Nanobody design against a ribbon-helix-helix domain-containing protein

Target, a ribbon-helix-helix domain-containing protein from Alphaproteobacteria: MGGRPRPDGHDRAVSEPQKRSVKIAGHATSVTLEPEFWECLREMAAERGQSVNQMVAEIDCTREANLSSAIRVFVVNELKKKAAG

Starting nanobody: QVQLQESGGGLVQPGGSLRLSCAASGFTLSSHINSWVRQAPGEGREWVSSIFSSGDMLYYDDSVKGRFTIARDNVKNTLYLLMDSLKSDDTAVYYCTTVRLRRGRPGLVFVWGQGTQVTVSS

Predicted structure:
């Protein structure tokens, strides 16, 4: 008896990058990230009492790479810090 | 009920290889960010590698890049770390961990396995 059905409505393991508009310094900027990065940003922002726009603006202000890459590095580094305990 | 169980550790000579496994139960690995973290005696935890939901987004610490490979088998719901060219500095307890959303409130939580010992010694 191989597998149980997965939860209803569950998207299988395929995660496609999602393009979203983020407002920085009063203008919209397109950012493309995989869903789990968007989830991490949202939760990390919420933990700090910030919006995703605010968090992305801070990352954009200090970045040395393109914005999507800088966000991914930020998320990985934050996860690394949380795991290091 | 959510659980991660590592296996595959052991004693190996420098230059040798090992494959670590991490079986997940109670949730689906492919919907999460999965990582290997190691801890040598008397030291802090060191992030080793992560694999993201897509399976194509992989991150490695510089100290293991080119030697270690993270992989996930979505059918078996199992995470792997293929370790080649092992060095004495790789001696540690290796943990798998998965980031999940906190239920009912903002935040992220980590689910941890019990760990598996890797010892690289001549």
């Amino acid at each position: 008896m191989g597998g149980r059905p997965r939860p209803d409505g569950h998207d299988r393991a395929v995660s496609e990058p999602q393009k979203r508009s983020v407002k920085i310094a009063g203008h919209a900027t397109s950012v493309t990230l995989e869903p789990e990065f968007w989830e991490c940003l949202r939760e990390m922002a919420a933990e700090r009492g910030q919006s995703v726009n605010q968090m992305v603006a801070e990352i954009d202000c200090t970045r040395e790479a393109n914005l999507s890459s800088a966000i991914r590095v930020f998320v990985v580094n934050e996860l690394k810090k949380k795991a290091a305990g | 009920q959510v659980q991660l169980q590592e296996s595959g550790g052991g004693l190996v000579q420098p230059g040798g290889s090992l494959r670590l496994s991490c079986a997940a139960s109670g949730f689906t690995l492919s919907s999460h960010i999965n990582s290997w973290v190691r801890q040598a005696p008397g030291e802090g935890r060191e992030w080793v590698s992560s694999i993201f939901s897509s399976g194509d987004m992989l991150y490695y610490d510089d100290s293991v890049k080119g030697r270690f490979t993270i992989a996930r088998d979505n059918v078996k719901n199992t995470l792997y770390l293929l370790m080649d060219s092992l060095k004495s500095d790789d001696t540690a307890v290796y943990y798998c961990t998965t980031v999940r959303l906190r239920r009912g409130r903002p935040g992220l939580v980590f689910v941890w396995g019990q760990g598996t010992q890797v010892t690289v010694s001549s």

All structures and binding effects described here were computed by a prediction model, not measured in a laboratory.

1. The swap F52->V in the binder's CDR2 ranked about level with the starting design, which remained the baseline. F52 had rested against target E36, F37 and V76, whereas valine reached only F37. The pose shifted: binder I33 replaced M57 against target F37, and binder S30 gained a backbone hydrogen bond to target S15. These gains may have offset the loss of the ring.

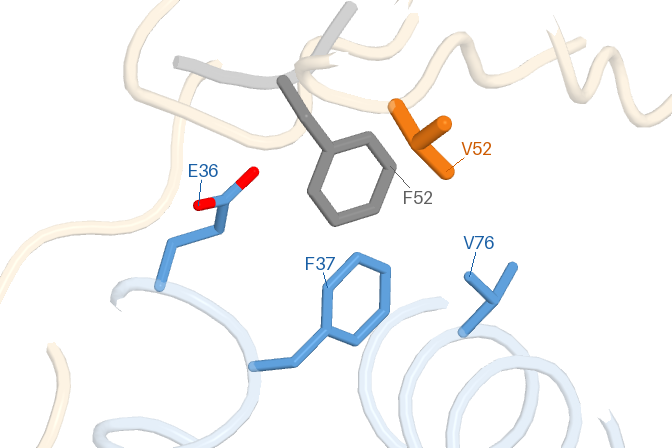
Binder F52->V, with the old side chain in gray, the new one in orange, and target E36, F37 and V76 in blue. Here and below, any dashes link polar atoms that lie close in one sampled model; the text counts only contacts that most of the models share.

2. With Y59->V in CDR2, the candidate underperformed the baseline in silico. Tyrosine had lain against target V76, but valine only grazed it, and the binder shifted. Valine is hydrophobic too, so the likely problem was that it was too short to reach this helix properly.

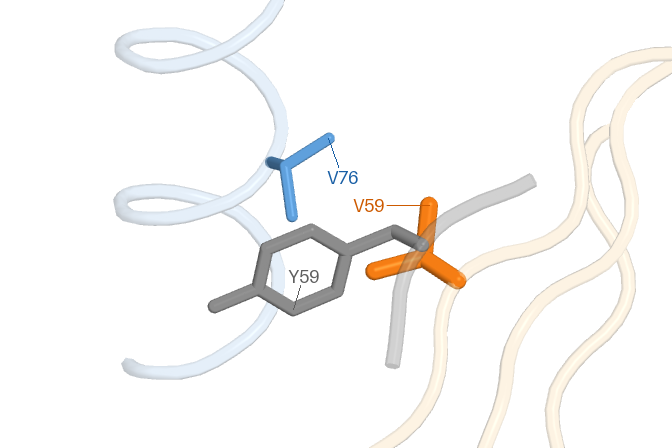
Binder Y59->V beside target V76.

3. Combining Y59->I in CDR2 with L101->R and L108->R in CDR3 gave a candidate that ranked far worse. The model could not place it reliably. In the baseline, binder Y59 had contacted target V76, binder L101 had met target E43, and binder L108 had nestled against target C40, E43 and M44. Arginine might seem suited to a nearby glutamate, but its charge may have been unwelcome on this partly nonpolar surface. No single swap could be blamed.

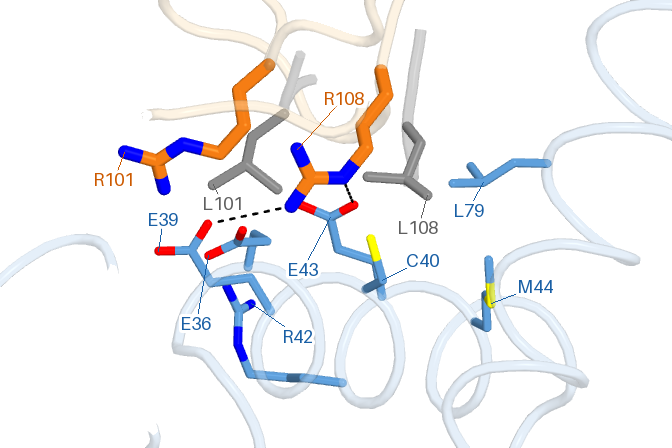
Binder L108->R and L101->R, with target residues including E39, C40, E43 and M44.

4. S54->K in CDR2 and L108->P in CDR3 together ranked worse than the baseline. Binder S54 had only brushed target S15 and E36, while binder L108 had supplemented its side-chain contacts with a backbone hydrogen bond to target E47. Proline lacks both leucine's reach and a backbone NH, which offered a possible explanation, but the new pose was too uncertain to check it.

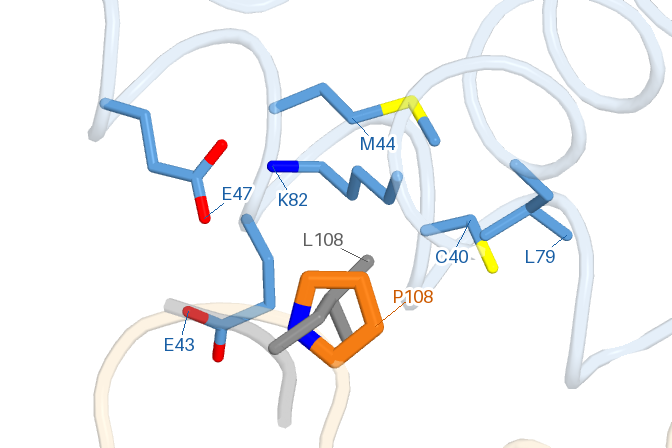
Binder L108->P near target C40, E43, M44, E47, L79 and K82.

5. A candidate carrying S31->R in CDR1 and L108->A in CDR3 underperformed in silico. No dependable binding arrangement emerged. The swaps replaced a serine that had hydrogen-bonded to target H10 and trimmed the leucine that had covered target C40 and M44. Every candidate that replaced binder L108 had now ranked lower, suggesting that leucine mattered, although each carried other swaps.

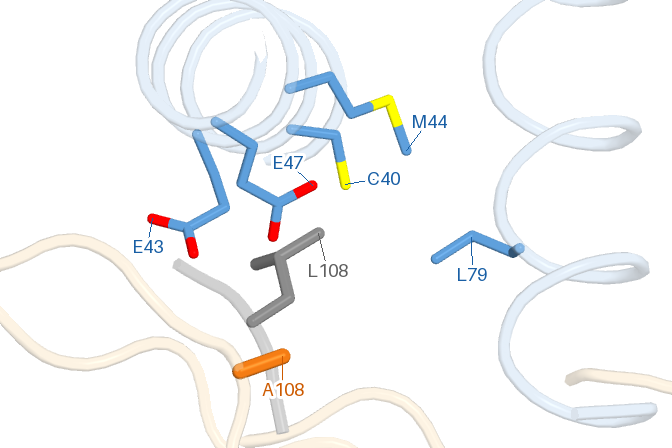
Binder L108->A with target C40, E43, M44, E47 and L79.

6. On its own, M57->D in CDR2 ranked worse. Methionine had leaned on target F37 and R72, whereas aspartate put a negative charge close to target E34. Exchanging a flexible nonpolar contact for charge repulsion probably explained the drop, despite the positive arginine in the same area.

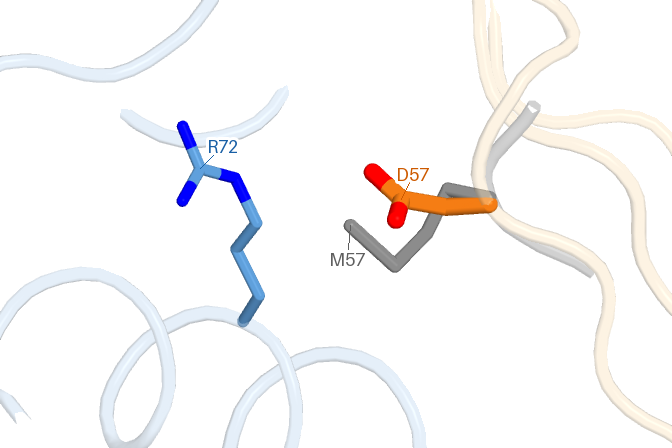
Binder M57->D near target R72, with the old binder laid onto the new pose.

7. L58->I in CDR2 and V109->T in CDR3 left the ranking essentially unchanged and were not kept. Neither position held a consistent target contact before or after. Binder L108 picked up a contact with target K82, to no evident benefit.

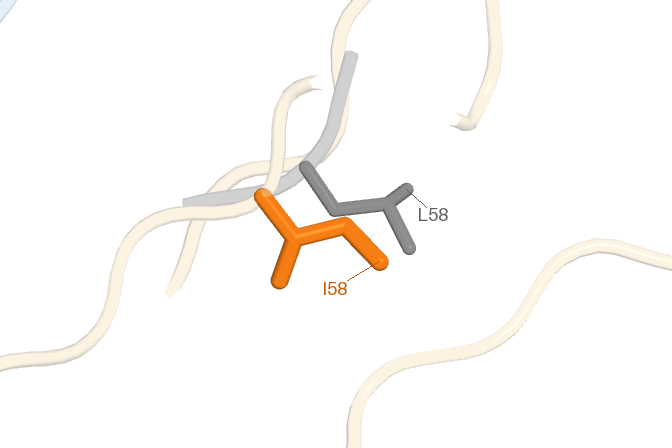
Binder L58->I, with no target residue near enough to be drawn.

8. With F52->W in CDR2, the candidate outperformed the starting design in silico and became the baseline. Tryptophan kept the contacts with target F37 and V76, gave up E36, and reached E34 and R72. Binder I33 took over from M57 against target F37, while binder S30 and S53 gained hydrogen bonds to the backbone of target A13 and S15, respectively. The broader ring plausibly covered more surface, including the nonpolar stems of charged side chains. Since valine had tied with phenylalanine, size alone did not seem to set the order.

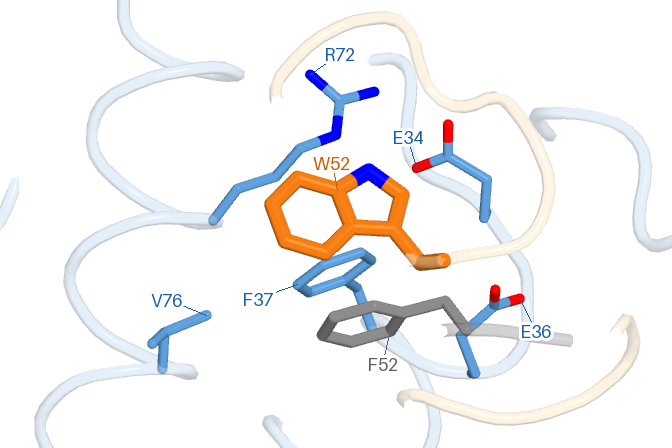
Binder F52->W among target E34, E36, F37, R72 and V76.

9. S30->R in CDR1, the reversal W52->F in CDR2 and V109->D in CDR3 ranked worse than the new baseline. Binder R30 formed a salt bridge with target D11 in place of the bond to A13, and binder D109 made no lasting contact. In a shifted pose, phenylalanine returned to target E36 but lost E34 and R72, and binder S53 lost its bond to target S15. The salt bridge apparently did not cover these losses, a result consistent with a preference for tryptophan.

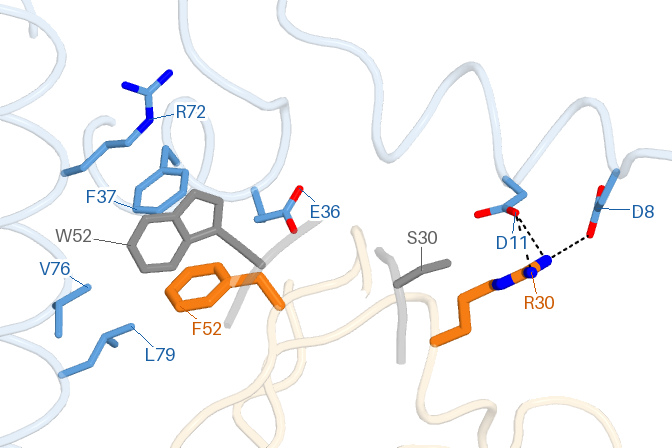
Binder W52->F and S30->R, with target residues including D11, E36, F37 and V76.

10. The candidate with S30->H and I33->Y in CDR1 and S53->N in CDR2 underperformed in silico. Binder H30 lost hold of target A13, and binder Y33 kept only target L79 where isoleucine had also touched E36 and F37. Binder N53 lay against target S15 and E34 without serine's hydrogen bonds to S15 and E36. The pose moved, taking binder W52 off target R72 and onto C40 and L79. The larger side chains may have been too bulky for the earlier fit.

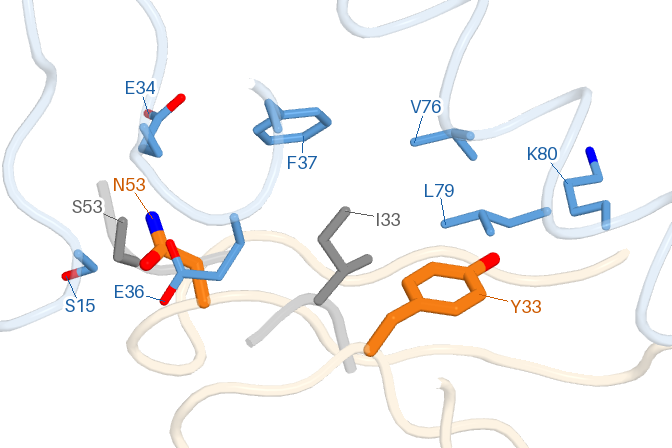
Binder S53->N and I33->Y, with target residues including S15, E34, E36, F37 and L79.

11. Pairing S31->K in CDR1 with S53->Q in CDR2 produced a far worse ranking. The prediction did not settle on a trustworthy pose. Binder S31 had only skimmed the target, but binder S53 had hydrogen-bonded to target E36 and the backbone of S15. Glutamine can also form hydrogen bonds, yet it may have been too long for that geometry. An effect of the lysine could not be excluded.

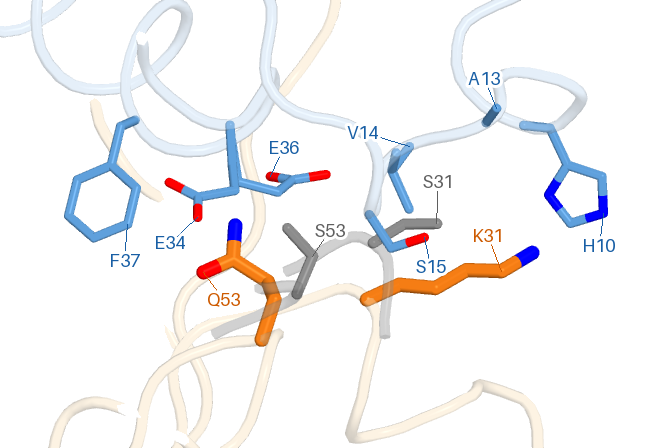
Binder S53->Q and S31->K, with target residues including A13, S15, E34 and E36.

12. T28->L and S31->H in CDR1, together with S53->L in CDR2, underperformed by a wide margin in silico. Binder position 28 lost its faint contact with target A13, and binder H31 only grazed target D11 and E36. Binder L53 still touched target S15 and E36, but the hydrogen bonds were gone. As the pose shifted, binder S30, I33 and W47 also lost contacts. The results so far suggested that position 53 needed a small polar side chain, though it was never changed alone.

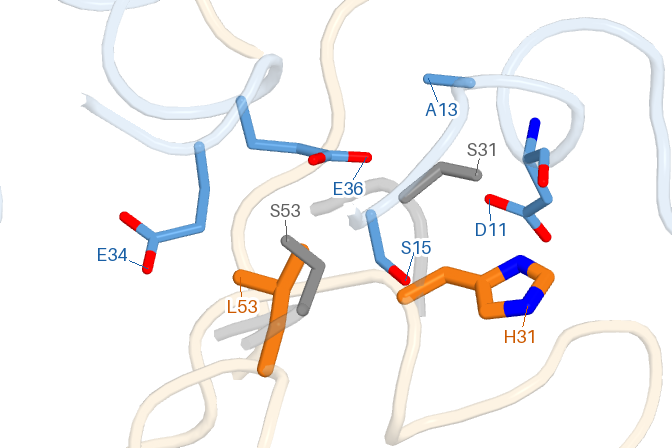
Binder S53->L and S31->H near target D11, A13, S15, E34 and E36.

13. With S30->E and S31->D in CDR1 and F110->D in CDR3, the candidate ranked far worse. Its position on the target was uncertain. Binder S30 had bonded to target A13, binder S31 had sat near target E36, and binder F110 had covered target L79, K82 and A83. Added negative charge facing a glutamate-rich site and the loss of a hydrophobic contact were both plausible causes.

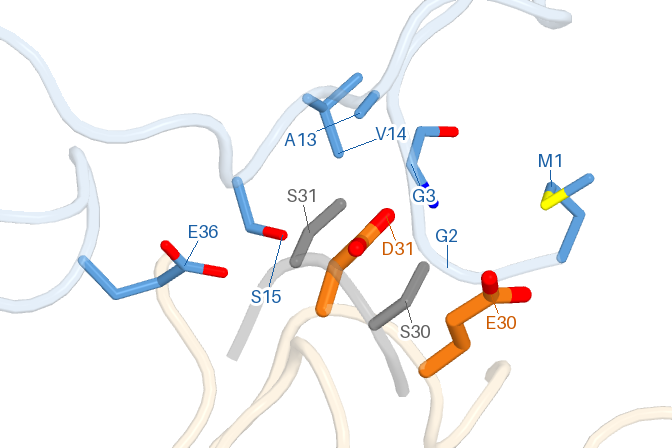
Binder S31->D and S30->E, with target residues including A13, V14, S15 and E36.

14. The single swap I33->N in CDR1 ranked far worse than the baseline. Isoleucine had fitted against target E36, F37 and L79, while asparagine kept only a marginal contact with L79. The binder shifted, losing its S30 bond to target A13 and the contacts of its framework residues R45 and W47 with target A83. Because isoleucine and asparagine are similar in size, the result pointed to a need for nonpolar character here.

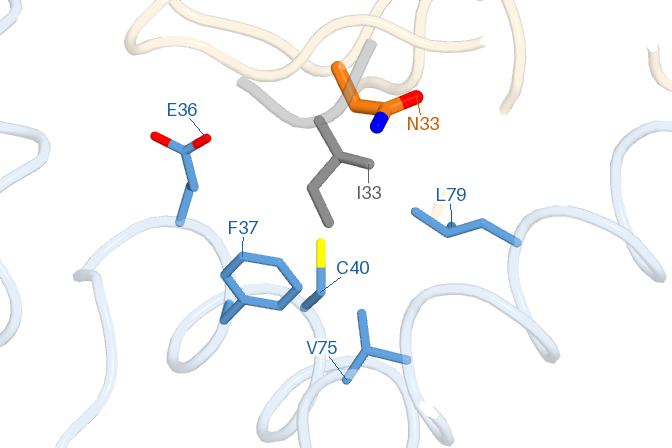
Binder I33->N with target E36, F37, C40, V75 and L79.

15. I33->D in CDR1 plus S53->N in CDR2 heavily underperformed in silico. The model gave no reliable pose from which to read new contacts. In the baseline arrangement, aspartate would have placed a charge against hydrophobic target F37 and L79 and beside acidic E36. Asparagine might also have disrupted the serine's hydrogen bonds, as seen in candidate 10.

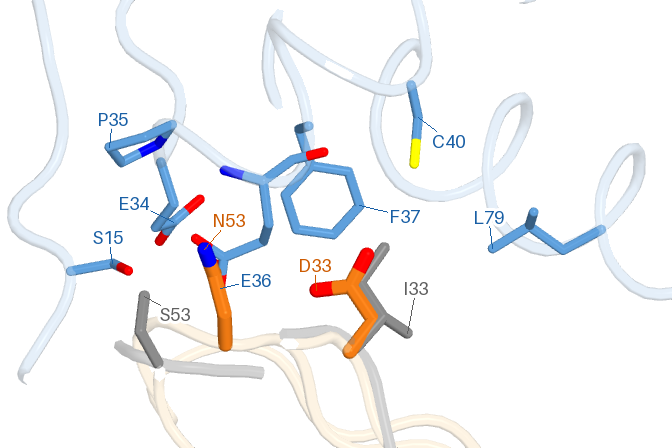
Binder I33->D and S53->N laid onto the earlier design's pose, with target residues including S15, E36, F37 and L79.

16. A candidate bearing S30->Y in CDR1 and V99->M in CDR3 ranked far worse. It could not be positioned with confidence. Binder S30 had bonded to the backbone of target A13, and binder V99 had rested on target L79. Both replacements were larger, so crowding was possible, but the contacts did not establish a cause.

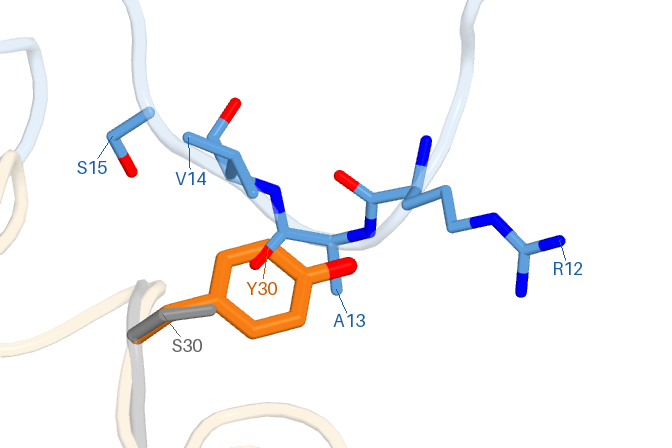
Binder S30->Y laid onto the earlier design's pose, near target R12, A13, V14 and S15.

17. Combining S31->Q in CDR1 with L101->P and R103->G in CDR3 gave a candidate that ranked better, and all three swaps entered the baseline. Their own contacts did not explain the gain: binder Q31 still brushed target A13, S15 and E36, binder P101 still met target E39 and E43, and position 103 remained free. Elsewhere, binder R102 gained a salt bridge with target E47, and binder P106 and W47 reached target A46 and L79, respectively, while binder M57 left target S69. Proline restricts the backbone and glycine permits tight turns, so together they may have reshaped CDR3 to present its other residues better.

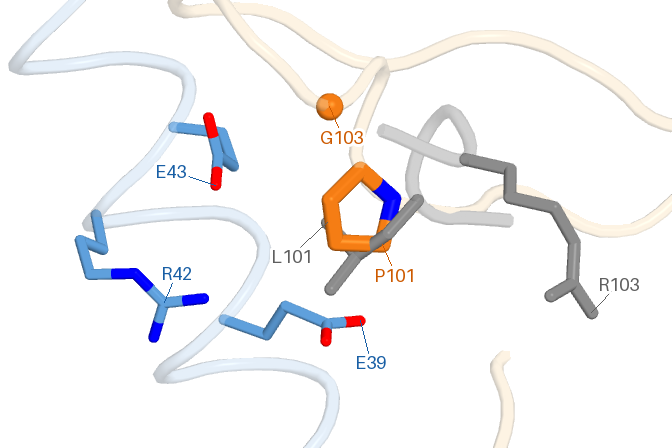
Binder L101->P and R103->G near target E39, R42 and E43.

18. L58->A in CDR2 and F110->L in CDR3 outperformed the baseline in silico and were kept. Binder position 58 still had no persistent contact, and binder L110 retained target K82 and A83 while letting go of L79. Binder W52 gained a hydrogen bond to target E34, binder V99 reached target C40, and binder L108 formed a backbone hydrogen bond to target K82. The smaller leucine may have let CDR3 settle closer, though its effect could not be separated from that of the alanine.

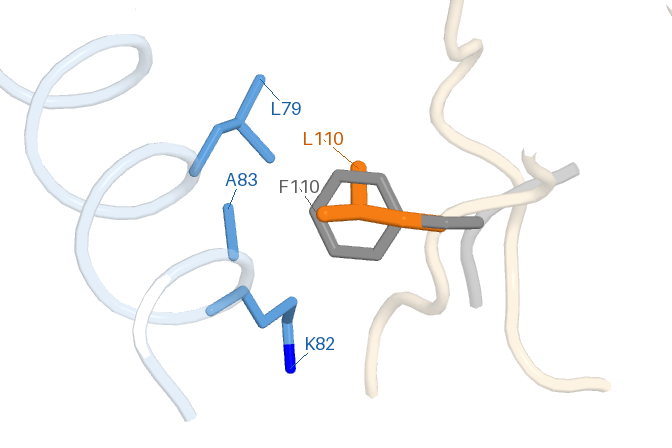
Binder F110->L beside target L79, K82 and A83.

Candidate 18 was the best design overall and ranked far better than the start, with a confidently predicted interface. It carried S31->Q, F52->W, L58->A, L101->P, R103->G and F110->L.

Final nanobody: QVQLQESGGGLVQPGGSLRLSCAASGFTLSQHINSWVRQAPGEGREWVSSIWSSGDMAYYDDSVKGRFTIARDNVKNTLYLLMDSLKSDDTAVYYCTTVRPRGGRPGLVLVWGQGTQVTVSS

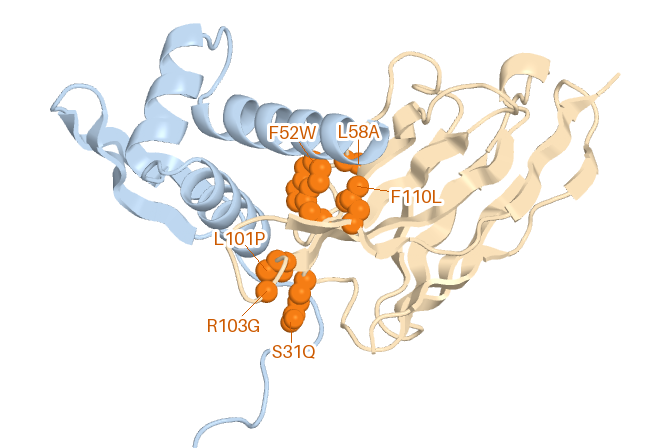
The whole final complex, with the target in pale blue, the binder in pale orange, and side chains that differ from the start as orange spheres.

The predictions favored a binder that covered the nonpolar surface of the target's helices, around F37, C40, M44, V76 and L79, and offered polar partners to the neighboring glutamates. Single swaps gave the clearest evidence. They favored tryptophan at binder position 52, hydrophobic isoleucine over asparagine at 33, methionine over aspartate at 57, and the reach of tyrosine over valine at 59.

Less certainly, combined swaps supported a small hydrogen-bonding serine at binder position 53, facing target S15 and E36, along with leucine at binder 108 and a hydrophobic residue at 110. The favored CDR3 contained P101 and G103, with its R102 paired to target E47, while binder framework residues R45, W47 and W112 gathered around target A83. The predictions argued against polar or charged residues at binder position 33, acidic residues near target E34 and E36, bulkier side chains at binder 30 and 53, and shortening or charging binder L108.